Researcher: The target is a DUF3224 domain-containing protein from Pseudomonas: MSITSQKPKNKSTVAIQYLKGEVHHEDFTAKVFSIELINGKWRMFGSKIDAGGTTYKIQLDIPETYKKGVYKLQDHPGIAITYSTTHLEDPLLKYVGQGLLDLIEVDADNRHVSGGLAGGITKEDGDGRVFTVDFLFSFG

The starting binder is a nanobody, with residues numbered sequentially: QVQLVESGGGLVQPRGSLRLSCAASGFVVYFADVSWYRQAPGKEREMVSTISKMRGTTNYSDSVKGRFTISRDNAKNTVYLHMNSLKPEDTAVYYCNAEYFDENPWGQGTQVTVSS

Co-folded model of the target and the binder:
């Protein structure tokens, strides 16, 4: 359930969640969002389902100790990005990523995390072909 | 903390060329919409060109279309305005502006003067 009441949650207004960008030169706009603190990491994902029943998900895991800053993911192994698809209950693909993360807001008290990521993903156990990925996100 | 610094302005002859730079610090320019504006004495500031975040879609005002080119160099975290076929009416202070989440920084401007 998205934020639907007029309860004050942060100092300004109710934050709008989004994850929007491109995967392999195709637009990705998430429709479902999740943010949880699991084992000291923010686990965040945005997902969508197409007309054919395929679910596409981008997941970002960031240790809660990271603050506003710019991070190259190869230097920060605790930060992870995954992209996965599932078609009609059949798991299809899982990709893991590297790139540049610009972490703009981390508000632990309000569980709000936002930023941008640009990089590449490769299929797990695949041939090493790199697909571009970039997106802006805001969770919480 | 987010900043834009323009450079590259100067005095140039008509039909000449200049390249303006808009160097960003404190944020990654790839994730920002960046625009060039200009303001001539006694006139309102007007949009010249834009480049969109990520995809980099470009747009130009009618007065500069075909003569100016906006581009982005992500390695240098810089946006350029390449100006060709300059005319006296292009004389202005040129400003860059970014839209980046809730931040909307402006540079302090760089003077371009086109004289005969």
């Amino acid at each position: 359930m998205s934020i639907t009441s007029q309860k004050p949650k942060n100092k300004s207004t109710v934050a709008i969640q989004y994850l929007k960008g491109e995967v392999h030169h195709e637009d990705f706009t998430a429709k479902v969002f999740s943010i949880e603190l699991i084992n000291g990491k923010w686990r965040m994902f945005g997902s969508k389902i197409d007309a054919g029943g395929t679910t596409y998900k981008i997941q970002l895991d960031i240790p809660e100790t990271y603050k506003k800053g710019v991070y190259k993911l190869q230097d920060h192994p605790g930060i992870a990005i995954t992209y996965s698809t599932t078609h009609l209950e059949d798991p299809l693909l899982k990709y893991v990523g590297q790139g540049l993360l610009d972490l703009i807001e981390v508000d632990a008290d309000n569980r709000h995390v936002s930023g941008g990521l640009a990089g590449g993903i490769t299929k797990e156990d695949g041939d090493g072909r790199v697909f571009t990925v970039d997106f802006l996100f805001s969770f919480g | 903390q987010v900043q834009l610094v323009e450079s590259g302005g100067g005095l140039v002859q008509p039909r000449g060329s200049l390249r303006l730079s808009c160097a960003a610090s404190g944020f990654v320019v790839y994730f920002a919409d960046v625009s060039w504006y200009r303001q001539a004495p006694g006139k309102e500031r007007e949009m010249v060109s834009t480049i969109s975040k990520m995809r980099g879609t470009t747009n130009y005002s009618d007065s500069v279309k075909g003569r100016f080119t906006i581009s982005r160099d992500n390695a240098k975290n810089t946006v350029y305005l390449h100006m060709n076929s300059l005319k006296p009416e292009d004389t202005a202070v040129y400003y860059c502006n970014a839209e980046y989440f809730d931040e909307n920084p402006w540079g302090q401007g760089t003077q371009v003067t086109v004289s005969s």

Modeller: All structures and binding outcomes here are computed predictions, not measurements.

Researcher: How would you describe the impact on binding of the binder mutations R55E in CDR2 and Y100D in CDR3?

Modeller: Strongly negative, the prediction says, with no reliable pose. In the starting design, R55 forms salt bridges with target E22 and D27, while Y100 hydrogen-bonds to target D102 and rests on I104. Both mutations put an acid beside target acids, so repulsion is plausible, though their effects can't be separated.

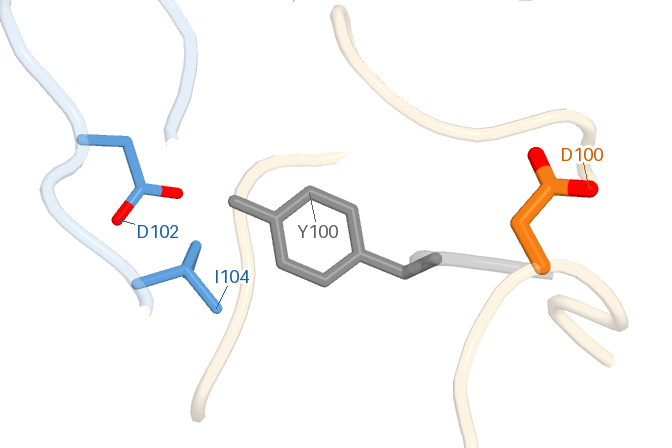
Y100D laid onto the earlier pose near target D102 and I104, with the old side chain gray, the new one orange and target residues blue. Throughout, dashed lines are the polar contacts of just the one model drawn; the text counts only contacts that most of the models share.

Researcher: Does the binder bind better with F31M in CDR1 and M54L in CDR2?

Modeller: No, it is predicted to bind far worse, without a convincing pose. F31 lies against target D102, G116, L117, A118 and L136, and M54 against D134, F135 and L136, all in strands. Glycine and alanine leave room for a flat ring, which flexible methionine may replace poorly, but this step doesn't isolate either mutation.

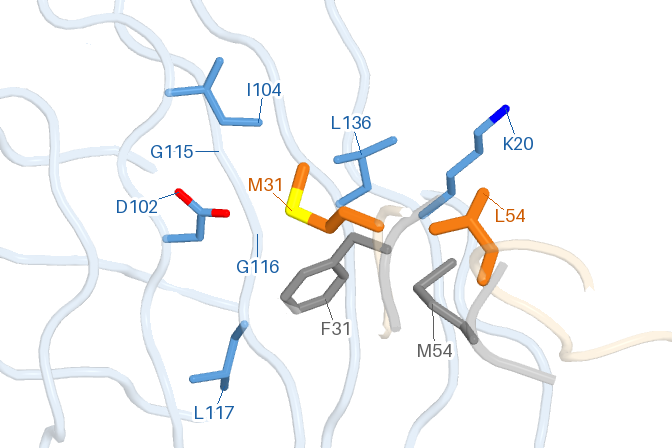
F31M and M54L, with target residues including G116, L117 and L136.

Researcher: Is the combination F31N, M54I and Y100F expected to enhance or reduce affinity?

Modeller: It is expected to reduce it sharply, and no trustworthy pose emerges. Asparagine puts a small polar group in the place of F31's ring, isoleucine adds branching near the backbone at 54, and phenylalanine lacks Y100's hydrogen-bonding hydroxyl. Any of these could contribute.

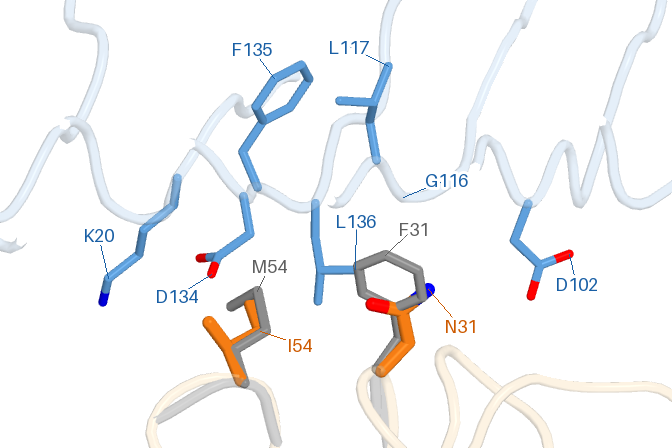
F31N and M54I laid onto the earlier pose, with target residues including G116, F135 and L136.

Researcher: Would V28S and Y30R in CDR1, with K53F in CDR2, disrupt binding?

Modeller: Yes, predicted binding is badly disrupted, leaving the pose uncertain. V28 nestles against target V70, L100 and D102, with a backbone hydrogen bond to the last. Y30 hydrogen-bonds to target D134, and K53 leans on L136. Serine may give up useful nonpolar contact, and arginine's potential to pair with D134 doesn't rescue the combination.

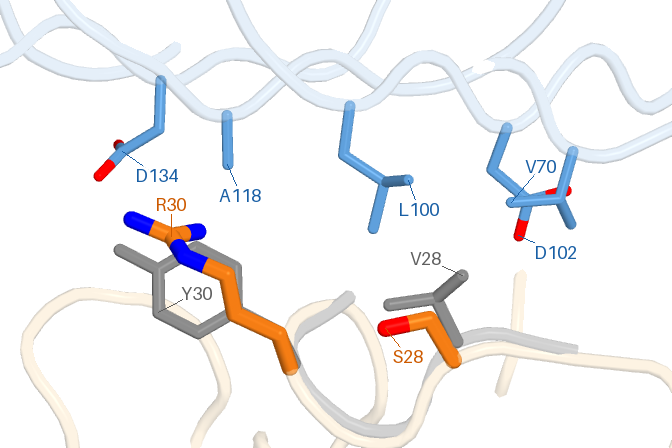
V28S and Y30R laid onto the earlier pose near target V70, L100, D102, A118 and D134.

Researcher: Tell me if K53P and T57S, both in CDR2, compromise binding.

Modeller: They don't; predicted binding strengthens, and this becomes the running best. P53 only grazes target L136, where lysine packed, and neither residue at 57 makes lasting contact. Binder Y37 gains contact with target I3, while R55 loses its bridge to D27. These contacts don't clearly explain the gain. Proline may steady the loop, but the two mutations come together.

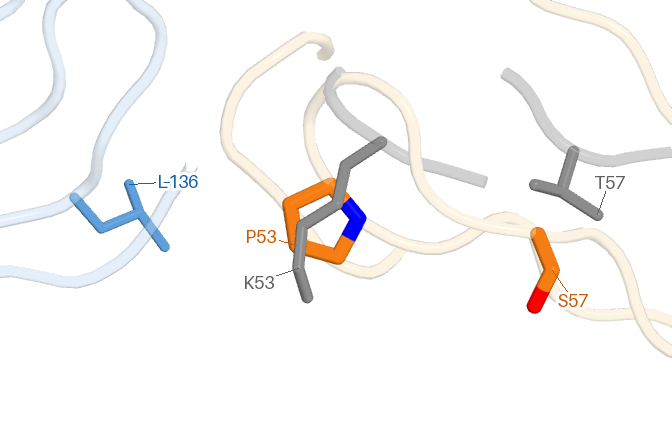
K53P and T57S, with target L136.

Researcher: Is M54L alone an upgrade on that design?

Modeller: Yes, a predicted upgrade, and it is carried forward. Leucine keeps methionine's contacts with target D134, F135 and L136. Binder Y100 gains contact with target G115, while Y37 leaves I3 and F101 leaves L136. A less flexible nonpolar side chain may fit this patch better. That casts suspicion on F31M in the earlier pairing, although the background differs.

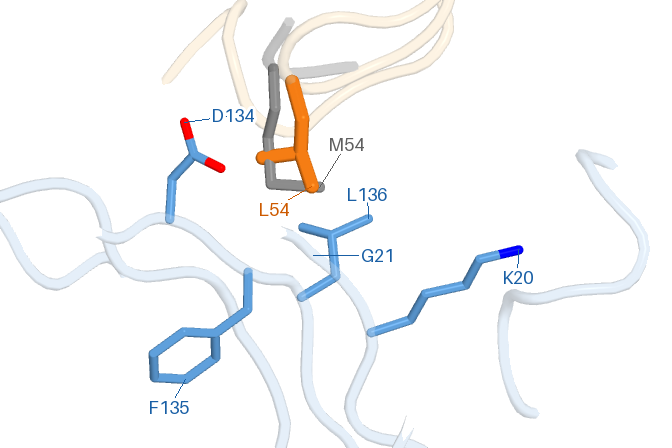
M54L, with target residues including D134, F135 and L136.

Researcher: What impact does P53S have on binding?

Modeller: Negligible, most likely, as the prediction hardly moves, so proline stays. In the running best, P53 rests on target L136, whereas serine only brushes it. Neither that contact nor proline's rigidity seems essential.

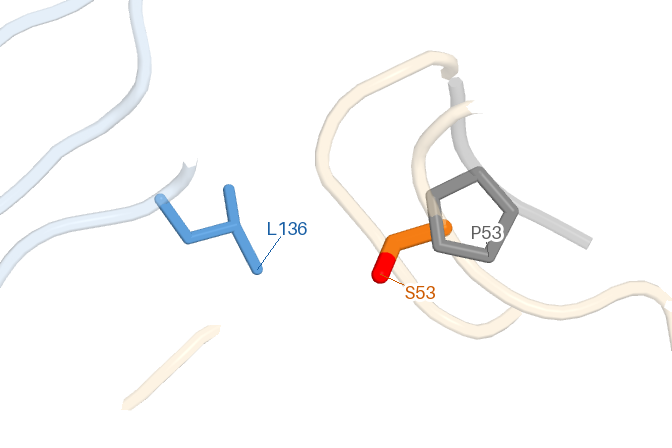
P53S beside target L136.

Researcher: Does the binder do better with F27Y in CDR1 and E103F in CDR3?

Modeller: No, much worse in the prediction. Binder F27 skims target D102 and I104, and tyrosine skims only D102. Binder E103 has a salt bridge to target loop residue K68 and packs against I104; phenylalanine loses the bridge and hardly reaches I104. The pose moves, and Y100 loses its contact with target G115 and its hydrogen bonds to the backbone of D102 and G116. The lost charge pair may matter, but F27Y could too.

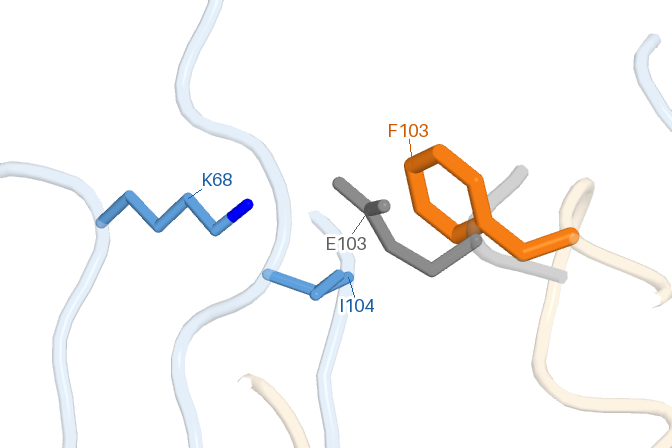
E103F near target K68 and I104.

Researcher: Should N104L, in the binder's CDR3, enhance or reduce affinity?

Modeller: It is expected to reduce it, so asparagine stays. Neither side chain has steady contact with the target, yet the pose shifts. Binder F101 loses target G115 and F137, and E103 loses its bridge to K68. I infer that asparagine helps shape CDR3 for its neighbours.

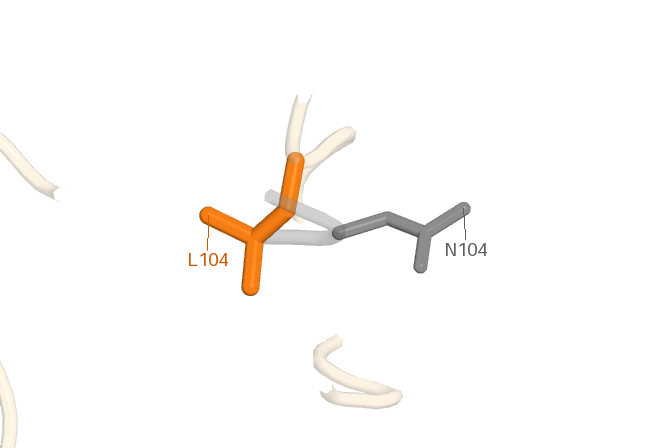
N104L, with the old binder laid onto the new pose and no target residue close enough to draw.

Researcher: Would F27W and D33S in CDR1, together with F101N in CDR3, disrupt binding?

Modeller: Yes, severely, according to the model, which finds no dependable pose. Binder F27 is peripheral and D33 has no regular contact, but F101 covers target I104, S114, G115 and F137. Replacing that broad ring with a small amide is the obvious suspect, though it isn't tested alone.

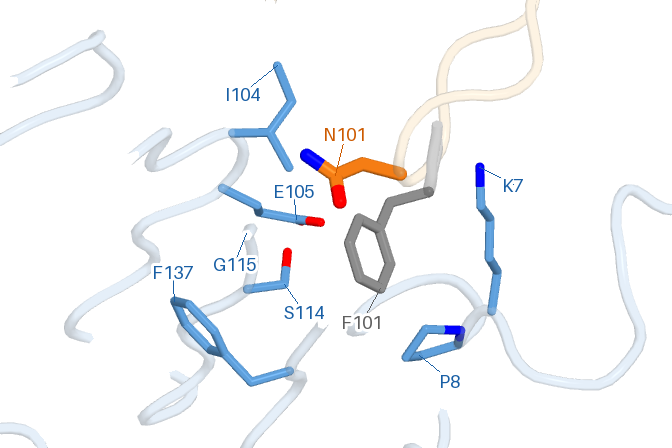
F101N laid onto the earlier pose, with target residues including I104, S114, G115 and F137.

Researcher: Tell me whether D33T with L54M compromises binding.

Modeller: Yes, predicted binding is heavily compromised. Position 33 still makes no steady contact, and methionine touches target D134, F135 and L136 as leucine does. But the pose changes: P53 loses target L136, and Y100 loses G115 and its hydrogen bond to the D102 backbone. Undoing the helpful M54L probably contributes, and D33T may add an indirect cost.

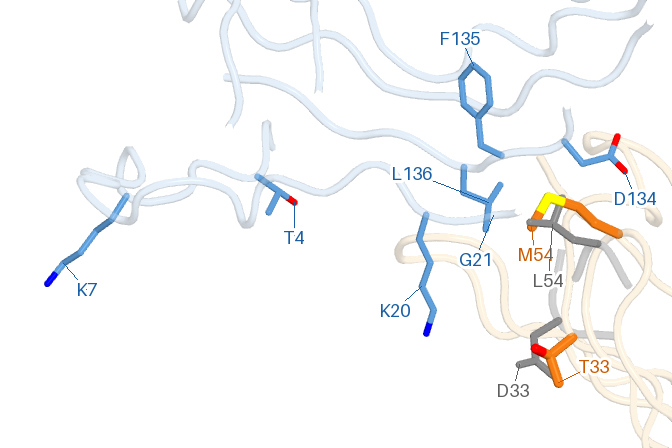
L54M and D33T, with target residues including D134, F135 and L136.

Researcher: Is F27Y with N104K an upgrade?

Modeller: No, a large predicted downgrade. Y27 just brushes target D102, losing phenylalanine's light touch on I104, and binder position 104 remains out of steady contact. The pose shifts, and Y100 loses the same contacts as with F27Y and E103F. The shared F27Y is therefore suspect, although replacing N104 can hurt by itself.

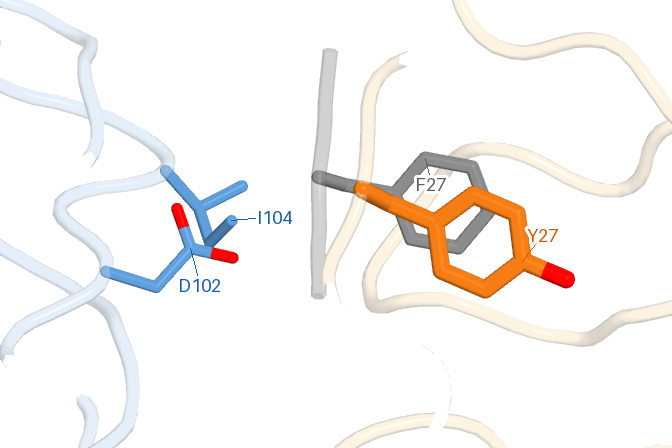
F27Y near target D102 and I104.

Researcher: How would you describe the effect of F31W?

Modeller: Very negative, most likely, since the model can't settle on a pose. As a single mutation, this shows that an aromatic ring alone isn't enough. Phenylalanine fits among target D102, G116, L117, A118 and L136, and tryptophan is probably too large or the wrong shape for that space.

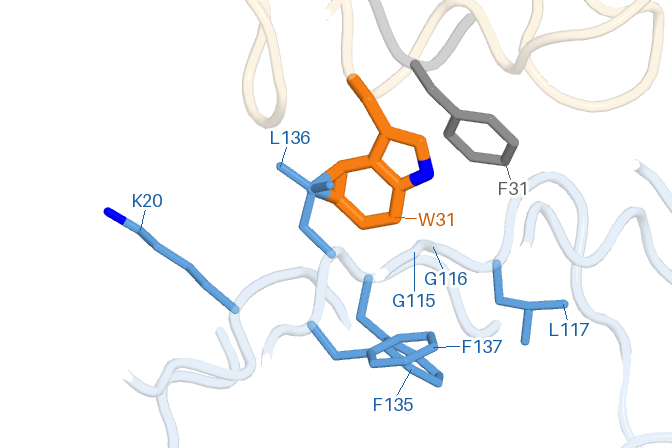
F31W, with target residues including G116, L117 and L136.

Researcher: Is binding better with L54T and R55K?

Modeller: No, it is computed to be far worse, with no credible pose. L54 covers target D134, F135 and L136, and in the running best R55 bridges to E22 and D134. Threonine offers less nonpolar surface, while lysine keeps the charge but lacks arginine's broad hydrogen-bonding group. Either loss could matter.

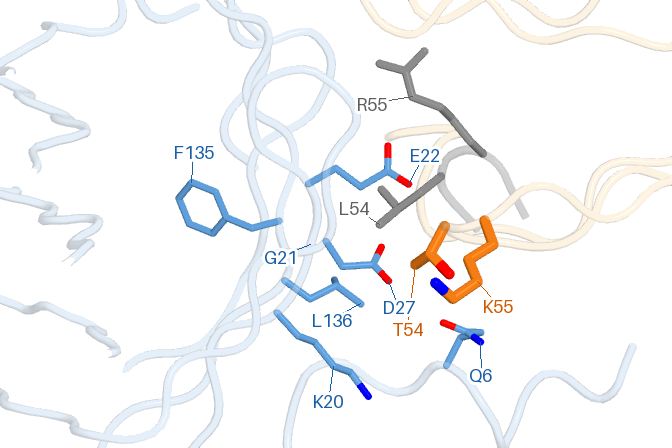
L54T and R55K, with target residues including E22, D27, F135 and L136.

Researcher: Are F31Q and N104L expected to enhance or reduce affinity?

Modeller: They are expected to reduce it greatly, and the pose can't be trusted. N104L alone is unfavorable but still gives a pose, so glutamine probably adds damage. Its flexible polar side chain seems a poor substitute for a ring lying across target G116 to A118.

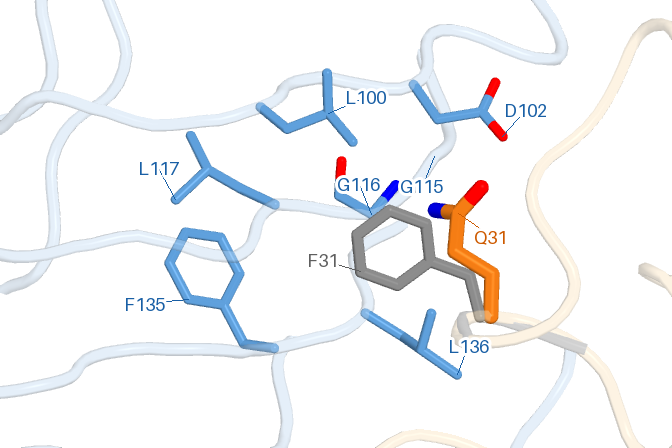
F31Q laid onto the earlier pose, with target residues including D102, G116, L117 and L136.

Researcher: Would V29I and Y30H in CDR1, with D102N in the binder's CDR3, disrupt binding?

Modeller: No, they enhance predicted binding, and all three join the running best. Binder D102 sits near the like-charged target E105, whereas neutral N102 packs against it and forms hydrogen bonds, one through the backbone. H30 keeps tyrosine's hydrogen bond and packing with target D134 but loses A118. Position 29 has no steady contact either way, and F101 regains target L136. Relief of repulsion is an attractive explanation, though no variant isolates it.

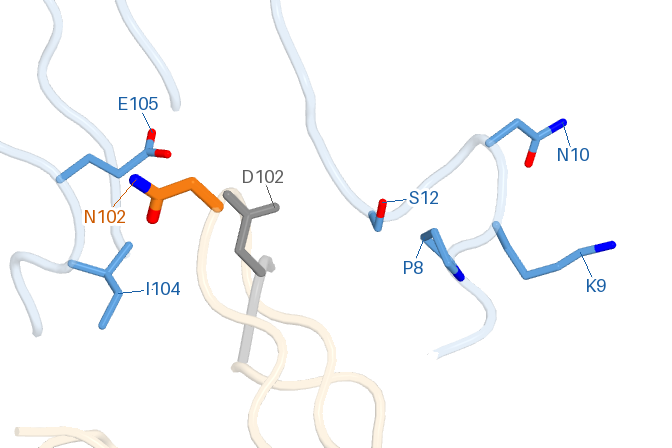
Binder D102N, with target residues including I104 and E105.

Researcher: Tell me if L54W compromises binding.

Modeller: Yes, drastically in the prediction, with no well-defined pose, so leucine stays. The spot against target D134, F135 and L136 accepts methionine and favors leucine, which suggests that tryptophan's rigid double ring overfills it.

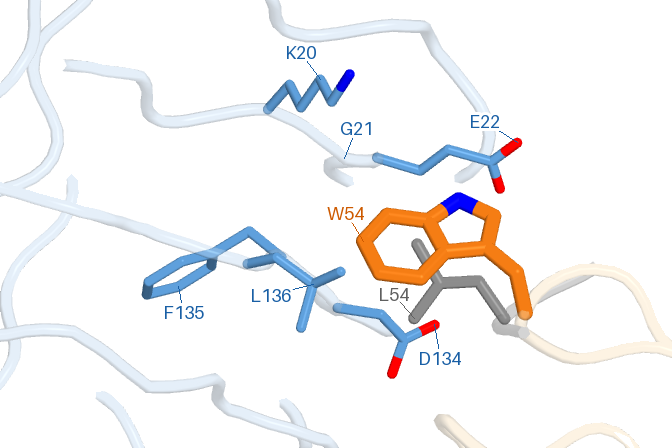
L54W, with target residues including K20, D134, F135 and L136.

Researcher: Which design is best overall?

Modeller: The one carrying V29I, Y30H, K53P, M54L, T57S and D102N. It has a confidently modelled interface and is predicted to bind far better than the start. Its sequence is: QVQLVESGGGLVQPRGSLRLSCAASGFVIHFADVSWYRQAPGKEREMVSTISPLRGSTNYSDSVKGRFTISRDNAKNTVYLHMNSLKPEDTAVYYCNAEYFNENPWGQGTQVTVSS

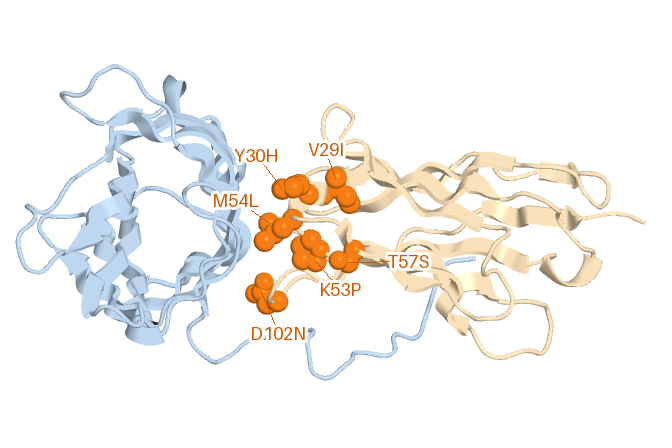
The whole final complex, with the target pale blue, the binder pale orange and side chains that differ from the start as orange spheres.

Researcher: What does this target want from a binder?

Modeller: The predictions favor closely fitted nonpolar side chains across its strands. The clearest preferences are binder F31 over target G116 to A118 and L54 against D134 to L136. Binder V28 meets target V70 and L100, F101 spreads over I104, G115, F137 and their neighbours, and Y100 combines packing with hydrogen bonds to D102 and G116. Those three are changed only in combinations, so their individual importance is less certain.

Around that core, the favored design has complementary polar groups: binder H30 at target D134, R55 at an acidic patch where its partner varies and ends as D27, neutral N102 at E105, and E103 at K68. Binder position 53 accepts proline or serine.

The predictions argue against tryptophan at 31 or 54 and, less directly, against polar replacements for the core rings or acids facing target acids. They also favor keeping binder N104 and probably F27, since residues with little or no target contact may still hold the binding loops in place.